# Mutational analysis of a minibinder against a formylmethanofuran dehydrogenase subunit E domain

The surface that the binder covers is largely helical and brings together both ends of the target chain. Leucine, methionine and alanine side chains form a hydrophobic patch, bordered by glutamates on one side and by amide side chains, lysines and an aspartate-bearing loop elsewhere. The target is a bacterial formylmethanofuran dehydrogenase subunit E domain-containing protein, and the binder is a 64-residue minibinder that meets it mainly through helices 2 and 3.

Target sequence: MKLSLEEAEKFHGHLGPYLVIGMRIGEYAMEQLGITPYFGLKVEVECPPKPPVRCLVDGLQLVTGATYGKANILVKEQNKHVRVKITNTKNNREIQIELHPDIPIKIERWYQEMSEKKVVQNILAMDTRELFQIVKNQVGE

Starting binder sequence: SVVDFSEEEFEEFAEESMREIREWKKKNPDAGILRIMRFANRYLNRMNQKHKQEFAERIMEEFQ

In silico complex, binder last:
Amino acid sequence: MKLSLEEAEKFHGHLGPYLVIGMRIGEYAMEQLGITPYFGLKVEVECPPKPPVRCLVDGLQLVTGATYGKANILVKEQNKHVRVKITNTKNNREIQIELHPDIPIKIERWYQEMSEKKVVQNILAMDTRELFQIVKNQVGE
Amino acid sequence: SVVDFSEEEFEEFAEESMREIREWKKKNPDAGILRIMRFANRYLNRMNQKHKQEFAERIMEEFQ
């Protein structure tokens, strides 16, 4: 599936960094699970209750096709972390991803130094491992 | 790791990297901009922040 940044901007009304973060998380998770959008999946998001960070929910909806109307995306509001779990409902395989807590801090600093277009370009160009990590189960090291 | 490119070295690296991205895209015709950027991270990770911004802009201009 090809979803352009223009199409995402038209839906959301604004091409901000958290919209793109949600898109990147969703795209990565879908590829790791080997699933296609719209059906056969569930998205569970833990995020702050307000924009700008909450805007990642729109990015997730756009890329995964999980939507409020289909009741296959759920949002649990909290201020401690940003986590996304995507489950293949056919086989119950899942991946859980956490946004690195340094990312909101970097974004605030970048807004002080550069245009929003460049902030978004930085998020687009950021290595996956710098942007987020897979949260493993309680299996110890 | 980030390489301390001269501007000439950056342009050469960017041109070679773009050629490889185009070849990858031909093999992955359904790949959208997010997958293209993820593939390109292997080249972007070698660049400083200024060069990353410049190269990312070129990628978006070509594949958007």

All structures here are computed models, and every effect on binding is predicted from them rather than measured. Each step makes one or more mutations in the incumbent, the best design so far, and is ranked against it.

## Contacts around the target's C-terminal helices

Step 1 makes M37F/N41Q in helix 2. In the starting design, binder Met37 rests on target Leu124 and Ala125, while binder Asn41 forms a hydrogen bond with the Ala125 backbone. The double mutant ranks far higher and becomes the incumbent.

Phe37 lies against Leu124, and Gln41 bonds to the target backbone at Ala125, Met126 and Asp127. Binder Ala56 also gains contact with target Gln121. The longer amide probably reaches more of the exposed backbone, and the ring may fill the hydrophobic space better, but their contributions cannot be separated.

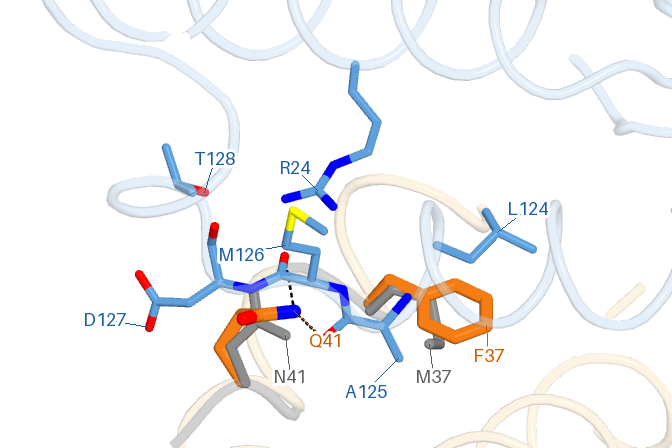
M37F/N41Q near target Leu124, Ala125, Met126 and Asp127, with old side chains in gray, new ones in orange and target residues in blue. In every panel, a dashed line is a polar contact in that particular model; some don't hold up in repeat predictions, and the text doesn't count them.

Step 2 introduces Q49M in helix 3, where binder Gln49 hydrogen-bonds to target Asn122. This design ranks higher, and the mutation is carried forward. Met49 gives up that bond and lies against both Asn122 and target Trp110, suggesting that a flexible nonpolar chain suits the site beside the indole ring. Elsewhere, binder Lys52 meets target Ala125, and binder Gln41 trades its bonds to the Ala125 and Asp127 backbone for packing against Asp127 and a hydrogen bond to target Thr128.

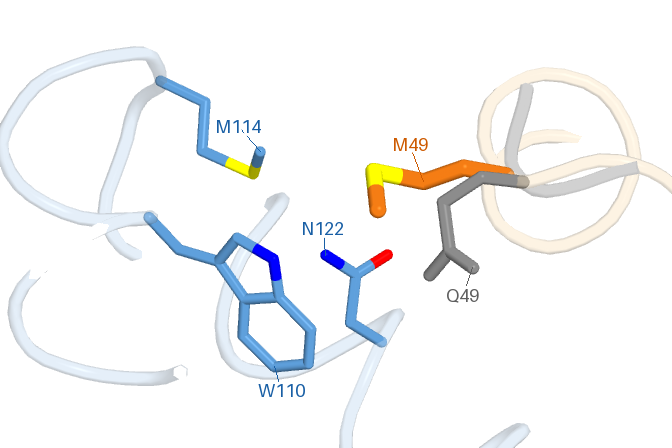
Q49M beside target Trp110, Met114 and Asn122.

In step 3, N45R replaces a helix 2 asparagine that touches target Asp127 and hydrogen-bonds to it. The result ranks far lower and is dropped. Arg45 ends up near the like charge of target Arg129 instead of pairing with the aspartate. Hydrogen bonds from binder Gln41 to target Thr128 and from binder Gln64 to target Leu5 also disappear. Arginine appears too long for this site, exchanging a short polar contact for repulsion.

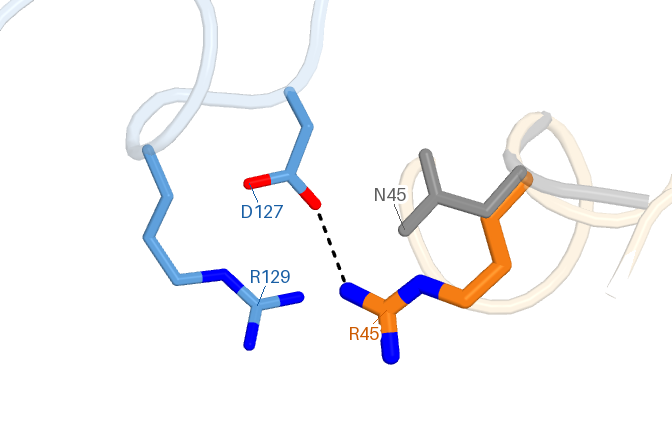
N45R with target Asp127 and Arg129.

## The hydrophobic patch and the binder's termini

Step 4 tests L34I in helix 2, where binder Leu34 sits against target Met23, Arg24 and Glu27. The ranking is essentially unchanged, so leucine stays. Ile34 touches the same residues, and a little packing is added elsewhere, including binder Met60 against target Leu124. The site seems to accept either branching pattern in an aliphatic side chain of this size.

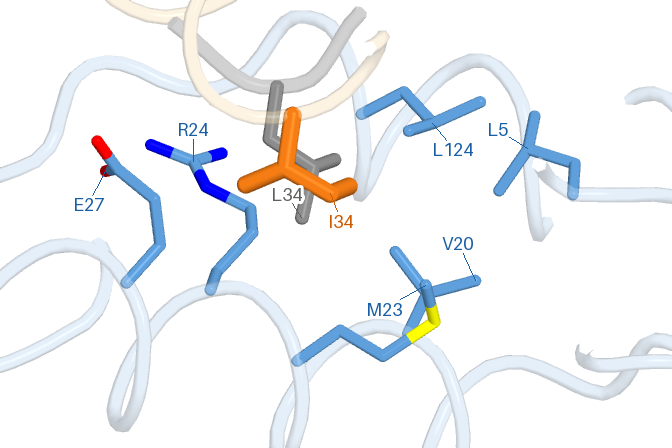
L34I among target Leu5, Met23, Arg24, Glu27 and Leu124.

Step 5 combines L34Y/F37M, changing the same leucine and the phenylalanine that covers target Leu124. The pair ranks far lower than the incumbent. Tyr34 keeps the leucine's partners, hydrogen-bonds to target Glu27 and extends to target Met1, Leu5 and Leu124, while Met37 touches Leu124 and Ala125.

The binder also shifts on the target, and its Arg38 loses a salt bridge to target Glu31 and approaches the positive charge of target Arg24. Tyrosine may be too bulky for the original pose despite its wider contacts, although removal of the Phe37 ring could also be responsible.

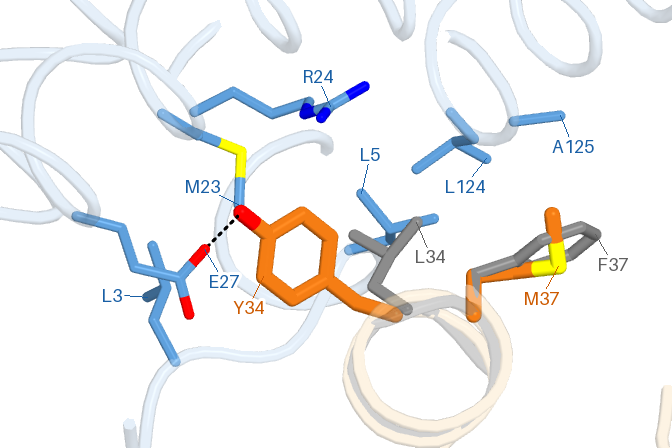
L34Y/F37M, with the old binder superimposed on the new pose, near target Leu5, Met23, Arg24, Glu27, Leu124 and Ala125.

Step 6 makes S1G at the binder's N terminus, where serine has no persistent contact with the target. The two designs rank about level, and Ser1 is retained. Glycine makes no lasting contact either, as expected for a position away from the interface.

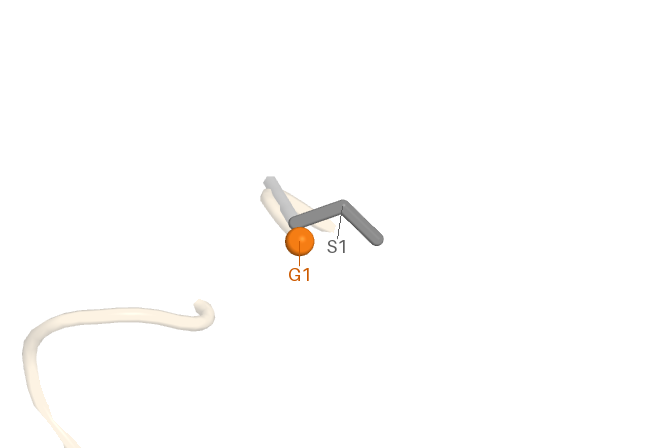
S1G, with no target residue near enough to be drawn.

The mutations in step 7 are F13Y/F37M. Binder Phe13, in helix 1, does not steadily engage the target, whereas binder Phe37 lies on target Leu124. This variant ranks far lower. Tyr13 remains off the interface, and Met37 again touches Leu124 and Ala125. In helix 3, Lys52 loses its packing against target Ala125, and Gln53 against target Lys118 and Gln121. Together with step 5, this points to a preference for phenylalanine at position 37, though an effect of Tyr13 on the binder's own fold cannot be excluded.

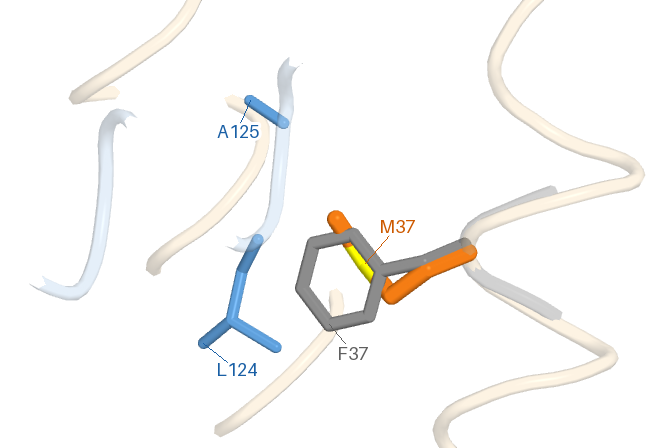
F37M against target Leu124 and Ala125.

Step 8 places Q64L at the binder's C terminus. Gln64 touches target Ser4 and Leu5 and hydrogen-bonds to the Leu5 backbone. With leucine, the design ranks far lower. Leu64 finds no stable partner, and more distant contacts change too, including loss of the bond from binder Gln41 to target Thr128. The glutamine amide probably tethers the end of the chain in a way that a hydrocarbon side chain cannot.

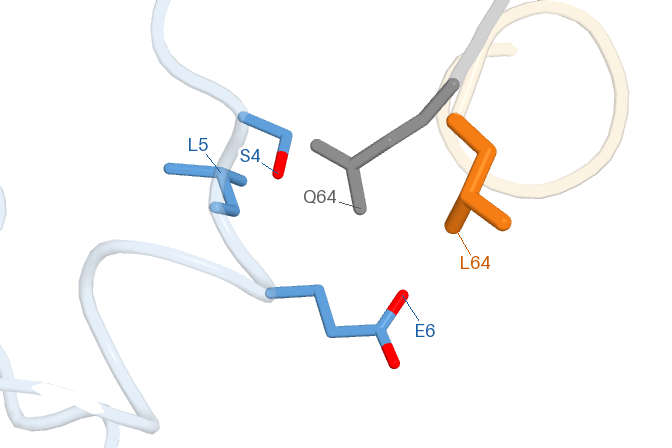
Q64L near target Ser4, Leu5 and Glu6.

## The polar border

Step 9 applies D30L/N45Q to the incumbent, which is still the design from step 2. Binder Asp30, in the loop before helix 2, only grazes target Lys2, and binder Asn45 bonds to target Asp127. The combination ranks far lower. Leu30 remains marginal, Gln45 loses steady contact with the target, and the bonds from binder Gln41 to target Thr128 and binder Gln64 to target Leu5 are lost. The resemblance to step 3 suggests that position 45 needs a short side chain, but D30L may share responsibility.

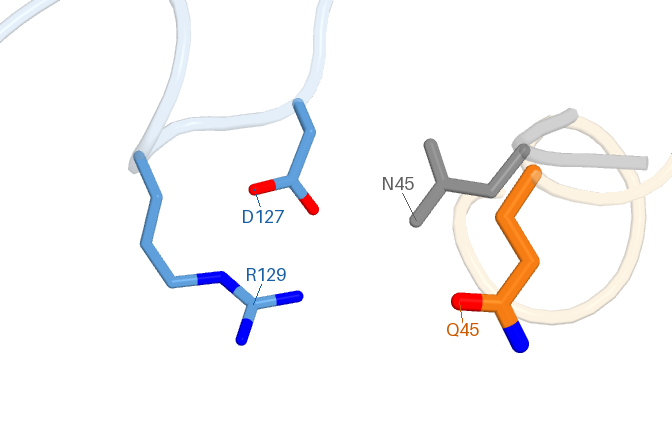
N45Q with target Asp127 and Arg129.

In step 10, K52H alters a helix 3 lysine that leans on target Ala125. The mutant falls far lower in the ranking. His52 keeps that contact and adds a hydrogen bond to the Ala125 backbone, and binder Glu57 gains a salt bridge with target Lys118. However, binder Gln41 loses its packing against target Asp127 and its bond to Thr128, and binder Leu34 parts from target Arg24. Accommodating the rigid ring may disturb helix 2 more than the new bonds can repay.

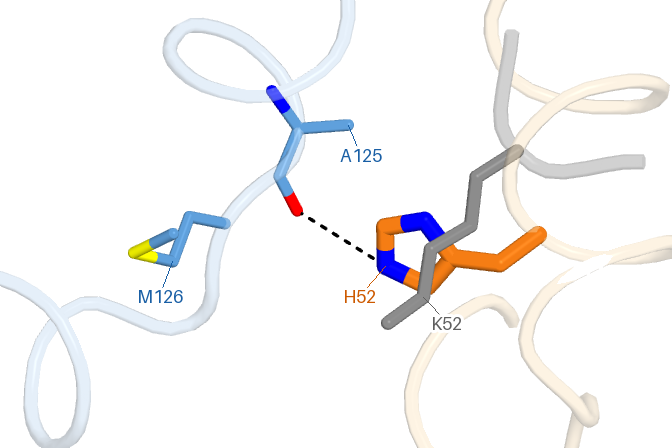
K52H beside target Ala125 and Met126.

Step 11 makes R38I in helix 2, where binder Arg38 forms salt bridges with target Glu27 and Glu31. Isoleucine ranks far lower, and arginine stays. Ile38 simply rests against Glu27. Although some contacts appear elsewhere, binder Leu34, Gln41 and Met49 lose packing against target Arg24, Asp127 and Trp110, respectively. A branched nonpolar group is plausibly a poor neighbor for these carboxylates, which need water or polar partners.

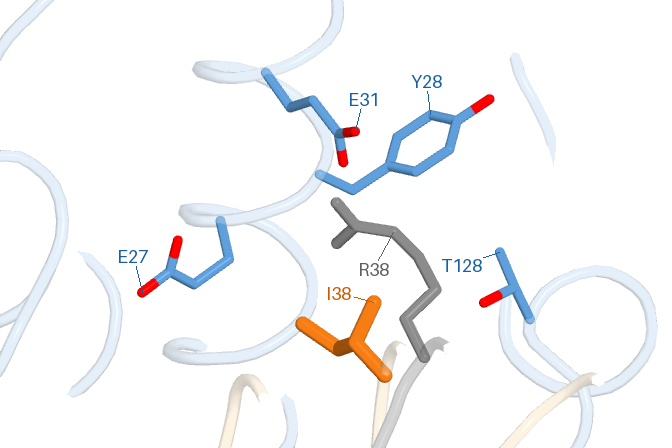
R38I facing target Glu27, Tyr28, Glu31 and Thr128.

## The face of helix 3 and the loop before helix 2

Step 12 introduces A56V in helix 3, at an alanine that contacts target Gln121. The variant ranks higher and takes over as the incumbent. Val56 retains Gln121 and also reaches target Leu124 and Ala125, while neighboring binder Glu57 gains a hydrogen bond to Gln121. The added methyl groups probably fill spare room over the hydrophobic patch without displacing existing contacts.

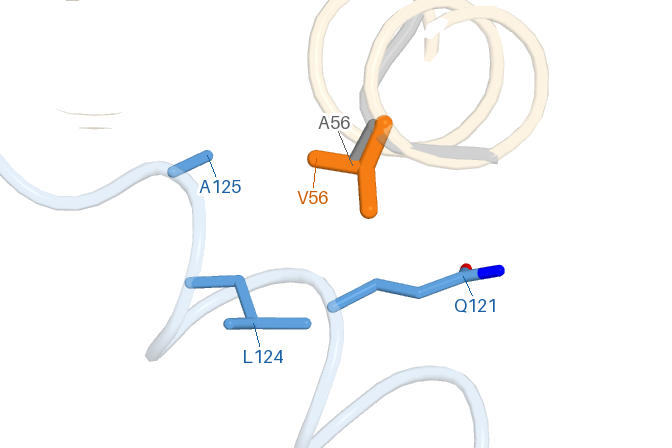
A56V against target Gln121, Leu124 and Ala125.

Step 13 reverses a charge with D30K, at the loop aspartate that brushes target Lys2. It ranks about the same as the new incumbent and is not adopted. Lys30 makes equally slight contact, so the charge at this position appears to matter little, perhaps because water screens it.

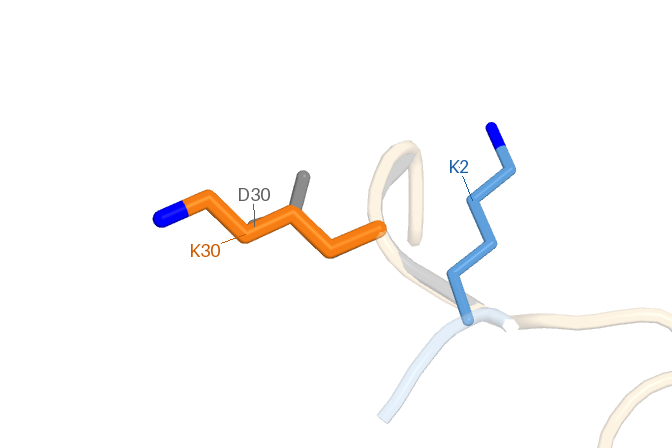
D30K near target Lys2.

In the same loop, step 14 makes G32A, replacing a glycine at the fringe of target Lys2. There is no appreciable change in rank, and glycine is kept. Ala32 skims target Lys2 and Leu3, probably burying too little surface to make a difference.

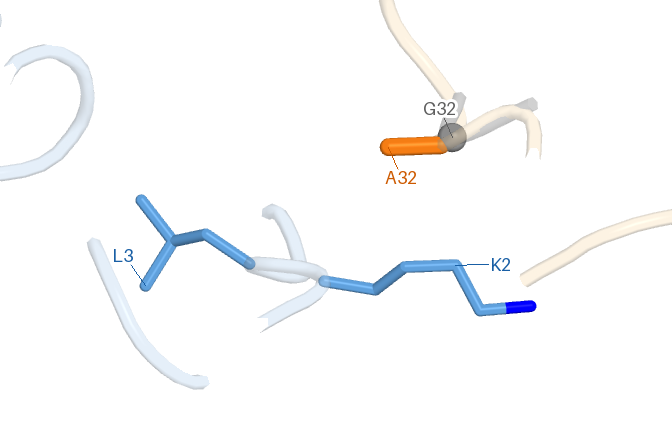
G32A near target Lys2 and Leu3.

## Along both contact helices

Step 15 pairs Q41M/L44Q in helix 2. In the incumbent, binder Gln41 lies against target Asp127 and hydrogen-bonds to the backbone and side chain of Thr128, while binder Leu44 covers target Ala125. The double mutant ranks far lower. Met41 still touches Asp127 and Gln44 still touches Ala125, but the bonds to Thr128 are gone. Losing the amide at position 41 is a likely cost, and placing a polar group over the alanine may be another.

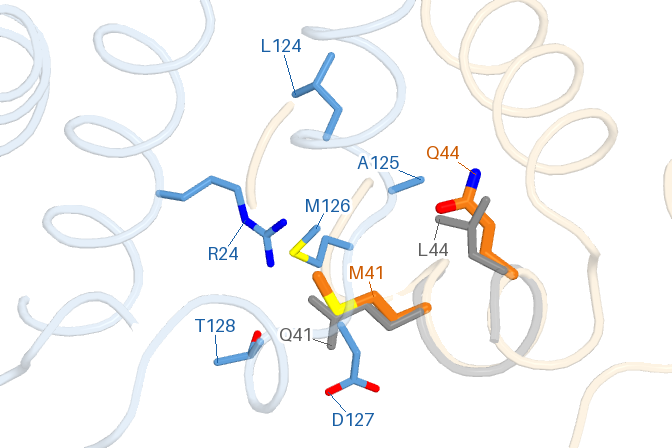
Q41M/L44Q along target Leu124, Ala125, Met126, Asp127 and Thr128.

Step 16 tests D30E/F37W, changing the aspartate on the edge of target Lys2 and the phenylalanine on target Leu124. Together they rank far lower. Glu30 stays peripheral and Trp37 still meets Leu124, but binder Arg35 loses a salt bridge to target Glu31. Binder Gln41 also rearranges, giving up its packing against target Asp127 and bonding to that residue's backbone instead of the backbone of Thr128. The larger indole may nudge helix 2 out of place, an inference that the tolerance of D30K supports but does not prove.

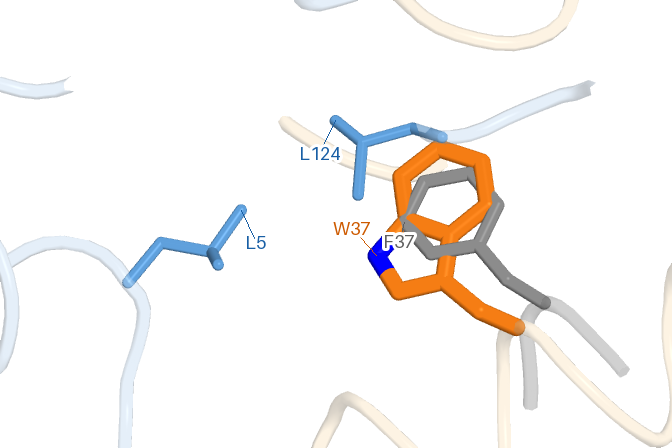
F37W with target Leu5 and Leu124.

Step 17 makes R38H at the arginine that pairs with target Glu27 and Glu31. The design ranks on a par with the incumbent, which is retained. His38 lacks the salt bridges and makes only glancing contact with target Tyr28 and Thr128, while binder Arg35 gains packing against Glu27. The Arg38 salt bridges therefore seem dispensable, at least in this design. The result in step 11 may instead reflect the nonpolar character or branched shape of isoleucine.

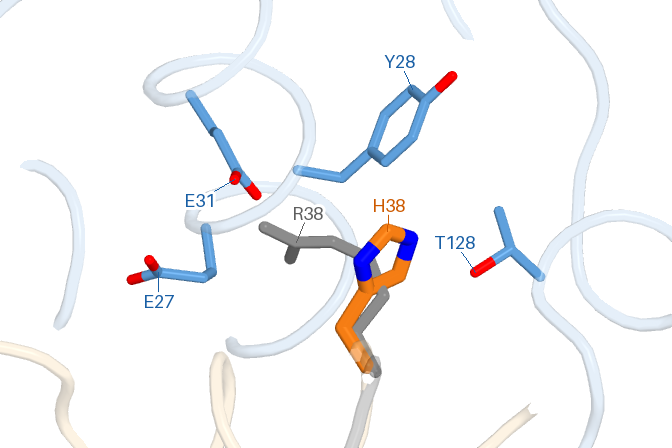
R38H facing target Glu27, Tyr28, Glu31 and Thr128.

In step 18, M49Y replaces the helix 3 methionine lying against target Trp110 and Asn122. Tyrosine ranks lower and is not kept. It touches the same residues, so the contacts do not explain the difference, although a flexible chain may fit this site more easily than a rigid ring.

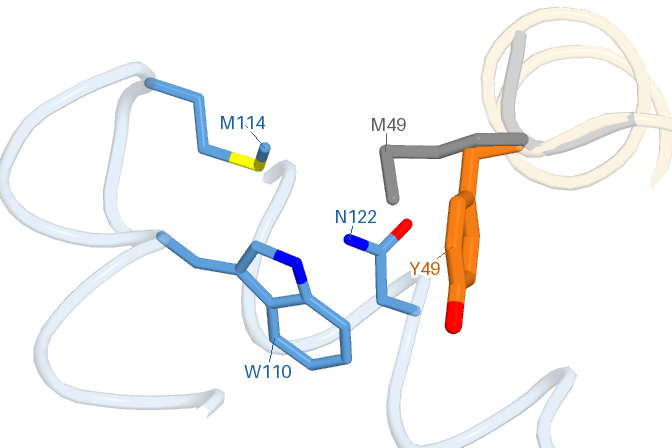
M49Y beside target Trp110, Met114 and Asn122.

Step 19 introduces E57S in helix 3, where binder Glu57 forms a salt bridge with target Lys117 and a hydrogen bond with Gln121. The rank holds about steady, and glutamate remains. Ser57 preserves the bond to Gln121 without the salt bridge, suggesting that this ion pair adds little to predicted binding.

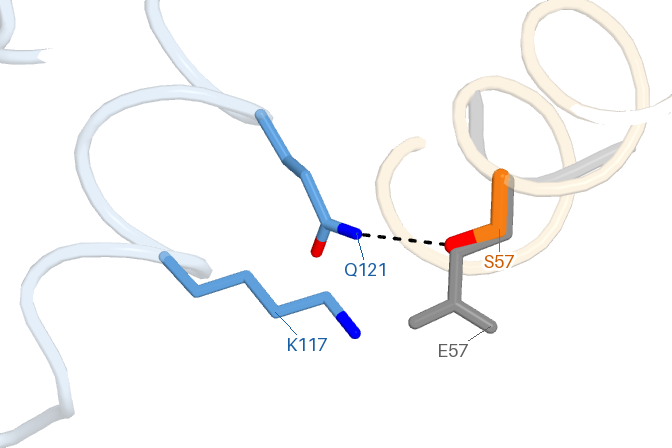
E57S with target Lys117 and Gln121.

## The interface as a whole

The best design is the incumbent from step 12, which carries M37F/N41Q/Q49M/A56V. It ranks far higher than the starting design, and its interface is predicted with confidence.

Final binder sequence: SVVDFSEEEFEEFAEESMREIREWKKKNPDAGILRIFRFAQRYLNRMNMKHKQEFVERIMEEFQ

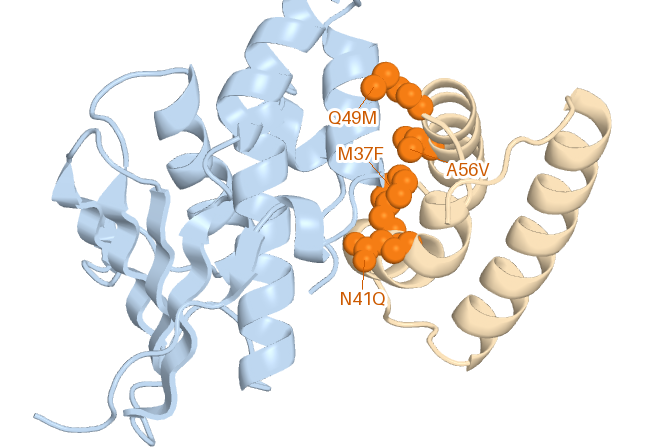
The whole final complex, with the target in pale blue, the binder in pale orange and the side chains that differ from the start as orange spheres.

The predictions favor a binder that covers the target's hydrophobic patch with nonpolar side chains of closely matched size. On the binder, that means leucine or isoleucine at position 34 against target Met23, phenylalanine at 37 against Leu124, and valine at 56 against Leu124 and Ala125. Methionine at 49 extends the packing to target Trp110, and binder Ile33, Leu44 and Met60 complete the cover. The preferences at 49 and 56 rest on single mutations, whereas the case for Phe37 comes only from paired ones.

Around this patch, the predictions favor amides of suitable reach: binder Gln41 at target Asp127 and Thr128, binder Asn45 at Asp127, and binder Gln64 at the target Leu5 backbone. Gln41 is never mutated alone, but it loses bonding to Thr128 in many of the designs that rank far lower. The salt bridges from binder positions 38 and 57 appear less important, since histidine and serine, respectively, can stand in.

The changes to avoid, by these predictions, are longer side chains at 45, leucine at 64, isoleucine at 38, histidine at 52 and tyrosine at 49. Larger rings at 34 and 37 and loss of the amide at 41 are also suspect. Added contacts are favored when they fill available space and leave the binder's hold on the target's Asp127 loop intact.